The target was the chloroplast small ribosomal subunit protein uS8c from Pyropia yezoensis.

Target sequence: MVVNDTIADMLTRIRNANLARHQIVQVPATKMTCNMATVLKEEGFVQNFEQMGEGIETHLMISLKYNGKNRQPVITALKRISKPGLRVYANHKELPRVLGGLGIALISTSRGVMTDRQARHDGLGGEILCYIW

Starting nanobody, numbered sequentially along its chain: QLQLVESGGGLVQPGGSLRLSCEASGFAVRDNDMYWYRQAPGKQRELVAFILDDGETGYADSVKGRFTISRDNAKNTVYLQMNSLRPEDTAIYYCVTLRISGREVALYWGKGTPVTVSS

Backbone model:
Amino acid sequence: MVVNDTIADMLTRIRNANLARHQIVQVPATKMTCNMATVLKEEGFVQNFEQMGEGIETHLMISLKYNGKNRQPVITALKRISKPGLRVYANHKELPRVLGGLGIALISTSRGVMTDRQARHDGLGGEILCYIW
Amino acid sequence: QLQLVESGGGLVQPGGSLRLSCEASGFAVRDNDMYWYRQAPGKQRELVAFILDDGETGYADSVKGRFTISRDNAKNTVYLQMNSLRPEDTAIYYCVTLRISGREVALYWGKGTPVTVSS
């Protein structure tokens, strides 16, 4: 009933689905969750996603990606950084580097959600949403 | 000076139990996400269990119901209670945390403790 942090909710759903080796995870569709899913797909962390449903019941069906050798989740972990009540920002010079570049940070910038690498390249700072690796 | 020291591994028969410990230095386990990973011979390291800084826990499907992660903040230690052990649980078990230093975000791995499950 109460969802105070839709980003944290999305990350928890993905984490639990990966641990259980599910093929698909369902998350509520919002502008933010759609933007985050887009970056995850572009960076190769998820296979695909589709927006489904009608009206207020609109949701994302995210196809999770597994390593074919051992069928391990491509997403190893996700950590929520900026939270309601304790927001975390960085300018373009202070953007984090996750696992030397093997992971990503999702940054909410004036030009949308992007990776730490893209934000740094574009000279943009923003809110650090989460780390993924 | 960050340090993770695992202990409690050993040889155990199928169906047996072991309790792994990870004593941390240089940071407080209560404020950090803590992970147990394992690496079986010839396989990649895999996540087994976690306990997040807010206390949320999670487990790989292969160990759910048999393994329990916990922490003792006074001893700055994380535990992995392993019950109903199976031969496929044989691996080196690693305690892991996310280290943030300036802009660098990296995983810090303990040296590992070996667990062998065989008759």

All structures and binding effects here were predicted by computer and have not been tested in the lab.

The first variant changed R to K at position 103, in the binder's CDR3. The arginine made a backbone hydrogen bond with target R97 and lay near the positive charges of target R97 and R120. Predicted affinity was essentially unchanged, and the starting design remained the parent. Lysine kept the backbone bond, hydrogen-bonded to the backbone of target K93 and leaned against E94, while binder E46 gained a salt bridge to target R21. These added contacts brought no clear benefit.

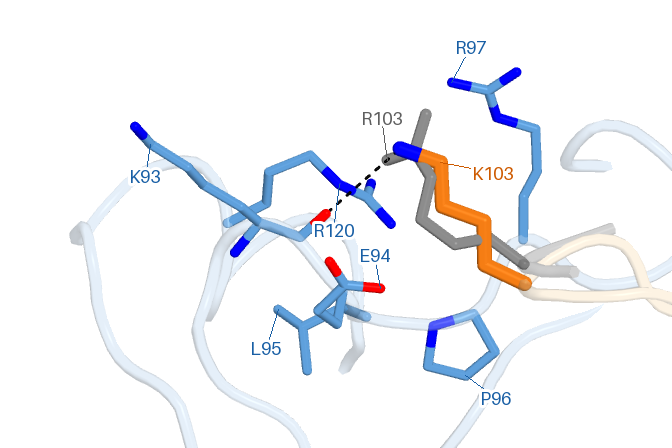
R to K at position 103, with the old side chain in gray, the new one in orange and target residues, including K93, E94, R97 and R120, in blue. In every panel, a dashed line is a polar contact in that particular model; only those that persist from model to model count as bonds in the text.

In CDR2, F to H at position 50 replaced a ring that rested against target R15 and L19. This variant came out ahead in the prediction and became the parent. Histidine stayed against R15, though the L19 contact dropped away in this model. A smaller, more polar ring may be a better neighbor for the charged arginine.

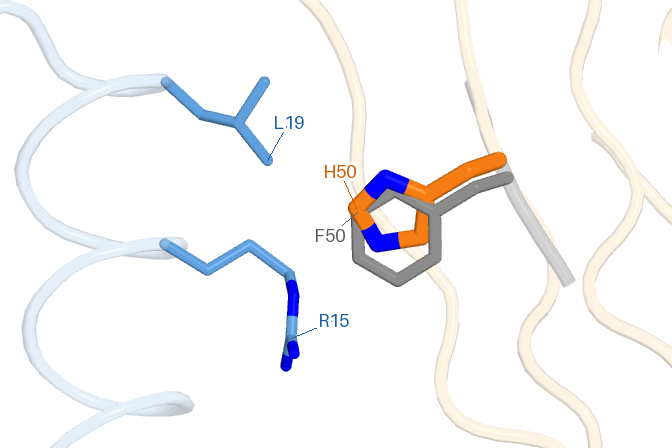
F to H at position 50, beside target R15 and L19.

The same site then went from H to Y at position 50, exchanging the histidine that lay against target R15. Predicted affinity was far lower, so H50 stayed. Tyrosine contacted both R15 and L19, and binder L47 also reached L19, so the contacts alone did not explain the loss. One reading of all three residues is that size mattered, since the smallest ring did best and the largest worst.

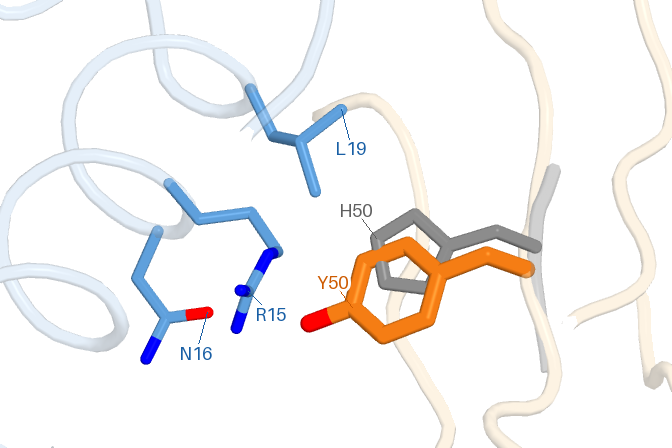
H to Y at position 50, with target R15, N16 and L19.

Next came R to H at position 103. In the current parent, the arginine hydrogen-bonded to the backbone of target K93, rested on E94 and paired its backbone with R97. The change was predicted to be tolerated, with no real gain, and was not kept. Histidine preserved the R97 pairing and the E94 contact, and bonded to the backbone of E94 instead of K93. Arginine, lysine and histidine may have performed alike because the bond they shared came from the main chain.

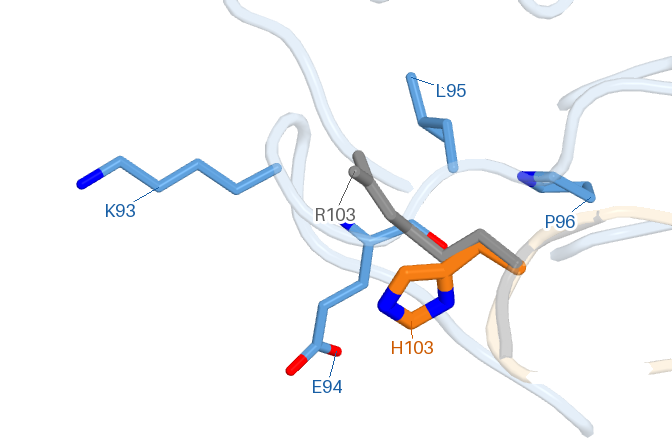
R to H at position 103, alongside target residues K93 through P96.

In CDR1, Y to L at position 35 altered a residue that only grazed target A77 and W133. The change was predicted to diminish binding sharply and was dropped. The variant could not be placed reliably on the target, leaving no new contacts to examine. The tyrosine may have supported the shape of the binding surface more than its light contacts suggested.

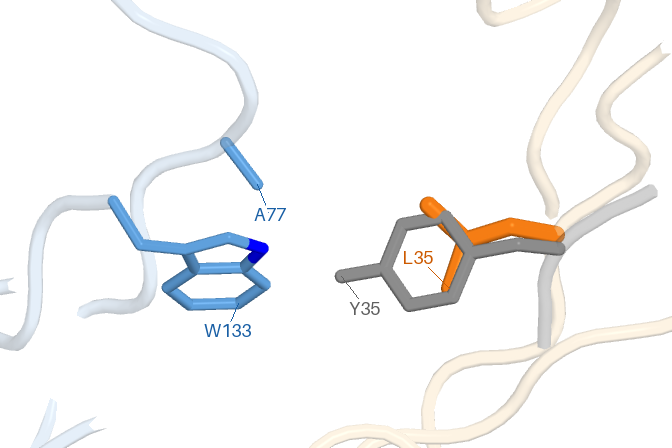
Y to L at position 35, with target A77 and W133.

One variant combined V to E at position 105 with A to W at position 106. The valine formed backbone hydrogen bonds with target R97 and L99 and nestled against V98 and Y131, while the alanine brushed L99. The pair came out far behind in the prediction, and the parent stood. No dependable binding arrangement emerged. Putting a charge against nonpolar surface could have been costly, as could the bulk of tryptophan, but the two effects could not be separated.

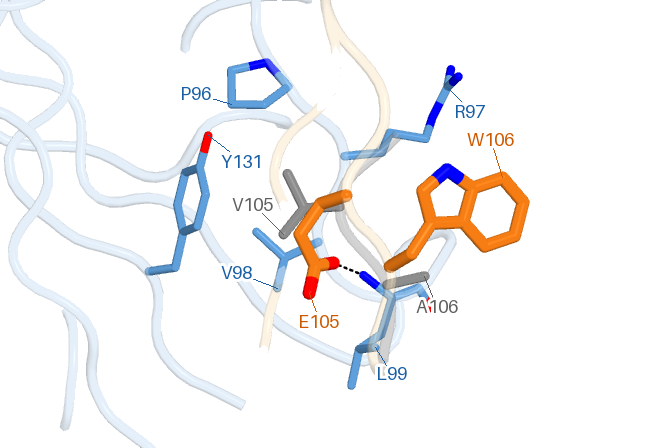
V to E at position 105 and A to W at position 106, with target P96 through L99 and Y131.

Another paired D to I at position 31 with A to P at position 106. The aspartate had no consistent target contact, and the alanine lightly touched target L99. Together the changes were predicted to be very damaging, and neither was kept. The modeled complex was too uncertain to interpret. Proline might have distorted the backbone beside binder V105, although losing a polar residue from CDR1 might also have hurt.

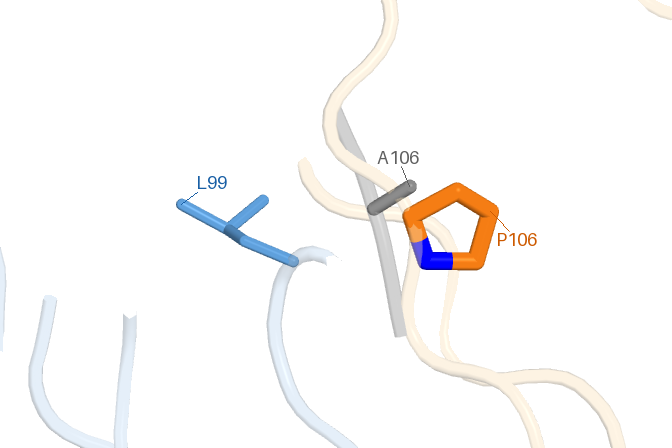
A to P at position 106, with target L99.

R to K at position 103 then returned alongside L to F at position 107. The arginine contacted target K93, E94 and R97, and the leucine sat against target L99 and W133. Predicted affinity was much lower, leaving the parent in place. This variant had no trustworthy placement either. Because lysine alone had been tolerated in the starting design, suspicion fell on phenylalanine, whose rigid ring may not have fitted where leucine did.

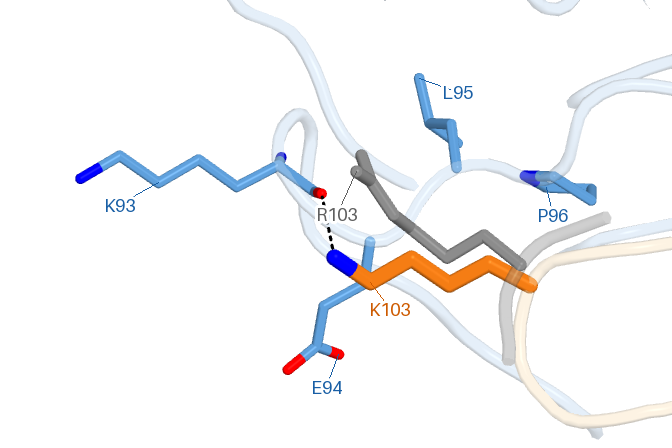
R to K at position 103, shown with target K93, E94, L95 and P96.

Y to F at position 35 was tried with E to H at position 56. Both old residues made only glancing contacts, the tyrosine with target A77 and W133 and the glutamate with target T12 and N16. The variant fell far behind the parent in the prediction and was discarded. How it would sit on the target was unclear. Loss of the tyrosine hydroxyl would fit the earlier leucine result, but removing the negative charge at position 56 was also a possible cause.

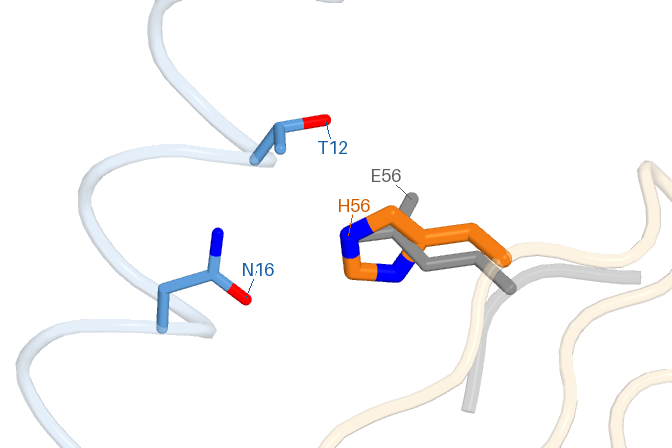
E to H at position 56, with target T12 and N16.

Back in CDR3, L to D at position 98 accompanied A to L at position 106. The original leucine lay against target K79 and W133, and the alanine skimmed target L99. This combination was predicted to diminish binding and was not adopted. Aspartate kept both contacts and formed a salt bridge with K79, but binder D53 lost its own bridge to that lysine. Binder I100 gained contact with target Y131, while L106 hardly reached L99. The variant may simply have traded one salt bridge for another while paying to place a charge beside tryptophan.

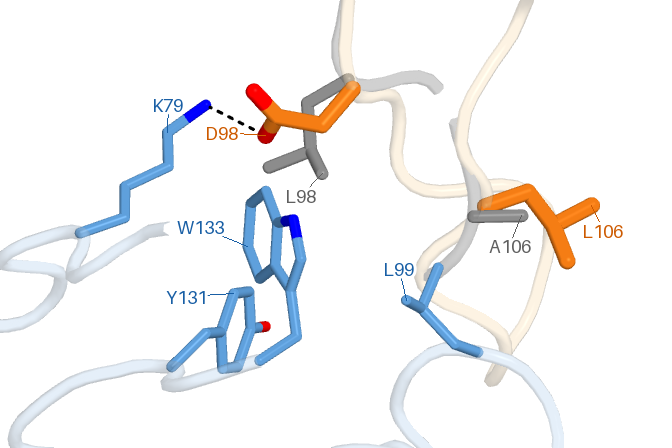
L to D at position 98 and A to L at position 106, with target K79, L99, Y131 and W133.

V to Y at position 105 replaced the valine that fitted against target V98 and Y131 and bonded through its backbone to R97 and L99. The change was predicted to be severely damaging, so valine stayed. No reliable complex was obtained. Tyrosine was probably too large to let the two backbones pair, and together with the glutamate variant this suggested a preference for a compact, nonpolar side chain.

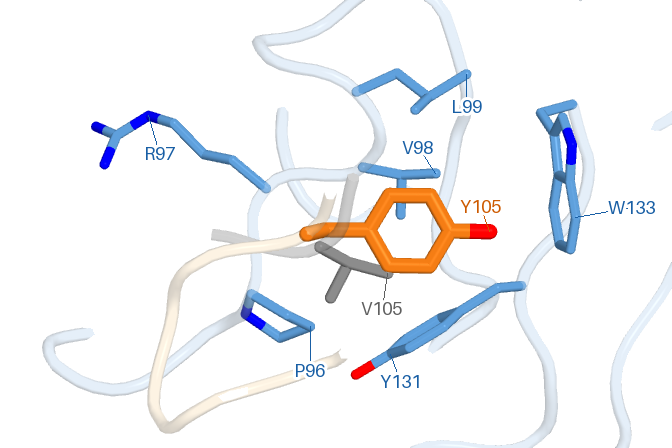
V to Y at position 105, with target P96 through L99, Y131 and W133.

E to D at position 56 shortened the side chain that brushed target T12 and N16. The variant came out about level in the prediction, and the parent kept its glutamate. Aspartate made no lasting target contact, suggesting that those faint touches mattered little, at least with the charge preserved.

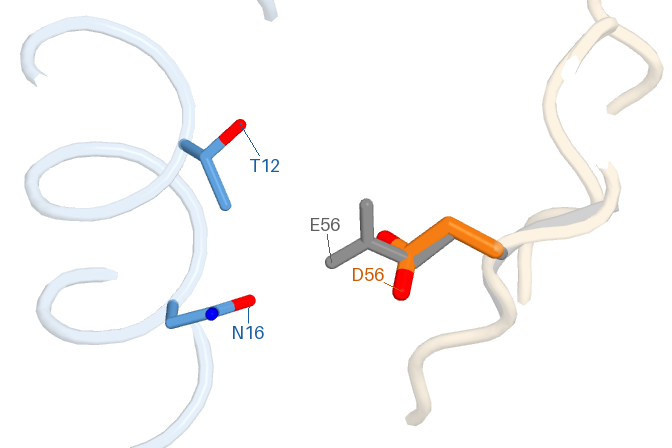
E to D at position 56, shown with target T12 and N16.

Further along CDR2, Y to E at position 59 replaced a ring in marginal contact with target L19. Predicted affinity was higher, and this variant became the parent, carrying H50 with it. Glutamate touched L19 just as faintly, so direct contacts did not explain the gain. An extra negative charge may have complemented a target surface rich in arginine and lysine.

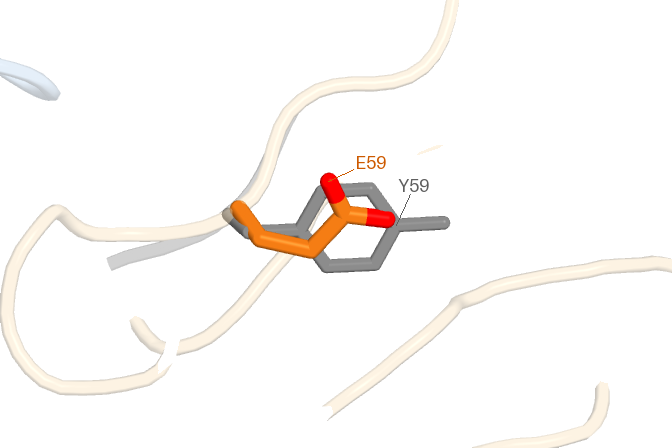
Y to E at position 59, with no target residue near enough to be drawn.

L to E at position 52 swapped out a leucine that rested against target R15. The change was predicted to diminish binding greatly and was not retained. Glutamate formed a salt bridge with R15, but the neighboring binder D53 lost its bridge to target K79. As in the variant with D98, a new ion pair apparently could not make up for losing a leucine and an established salt bridge.

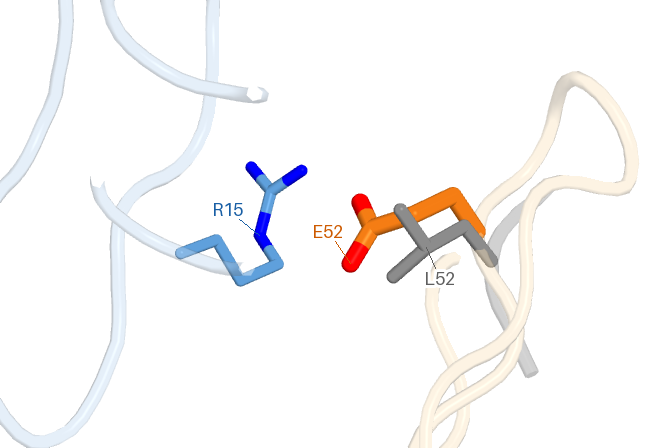
L to E at position 52, beside target R15.

I to S at position 100 was combined with A to L at position 106. The isoleucine only grazed target Y131, as the alanine did target L99. The pair was predicted to be advantageous, and both changes were kept. Serine had no steady contact, while leucine now settled against L99. Binder Y35 also made fuller contact with target A77 and W133, and binder L98 reached Y131. CDR3 may have seated more snugly on this nonpolar patch, though neither change was tested alone.

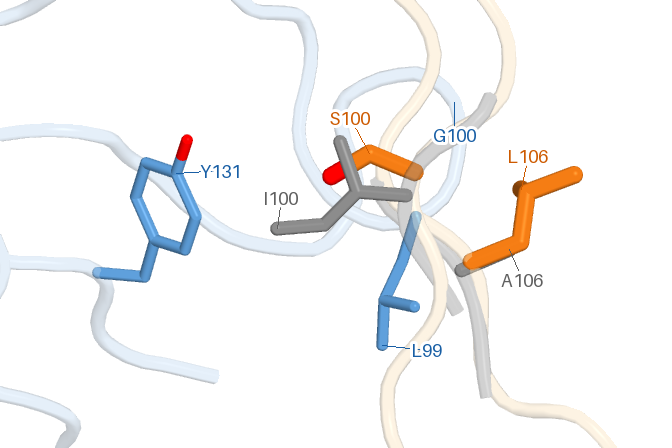
I to S at position 100 and A to L at position 106, with target L99, G100 and Y131.

That variant was the best overall. Carrying H50, E59, S100 and L106, it came out far ahead of the starting design in the prediction, with a confidently modeled interface.

Final sequence: QLQLVESGGGLVQPGGSLRLSCEASGFAVRDNDMYWYRQAPGKQRELVAHILDDGETGEADSVKGRFTISRDNAKNTVYLQMNSLRPEDTAIYYCVTLRSSGREVLLYWGKGTPVTVSS

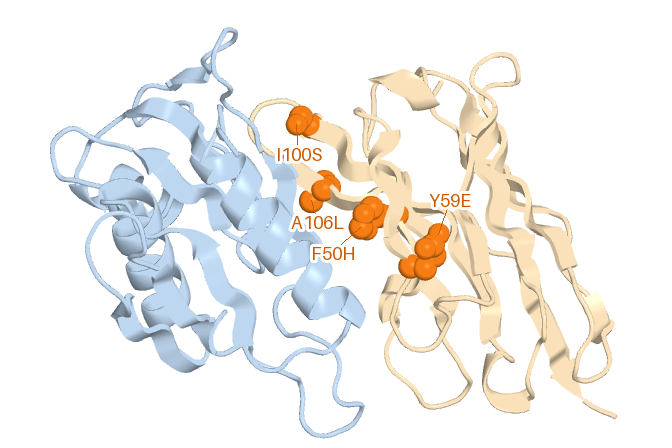
The final complex, with the target in pale blue, the binder in pale orange and side chains that differ from the start as orange spheres.

For this target, the predictions favored a CDR3 that paired its backbone with target R97 and L99 through positions 103 and 105, and covered target V98, L99, Y131 and W133 with aliphatic side chains. That meant a compact valine at 105 and leucines at 98, 106 and 107, with L106 accompanied by a small serine at 100. Position 103 accepted arginine, lysine or histidine. Elsewhere, the favored binder had Y35 against target A77 and W133, the small polar ring of H50 and the nonpolar L52 against target R15, and a backbone bond from D61 to target L19.

Acidic binder residues completed the modeled interface: D33 and D53 paired with target K79, E56 with R15 and E104 with R97, while E59 helped without a clear partner. The predictions argued against larger aromatic rings at 50 and 105, and probably at 107. They also disfavored every variant that replaced Y35 or put an acid at the nonpolar positions 52, 98 or 105, even when it gained a salt bridge.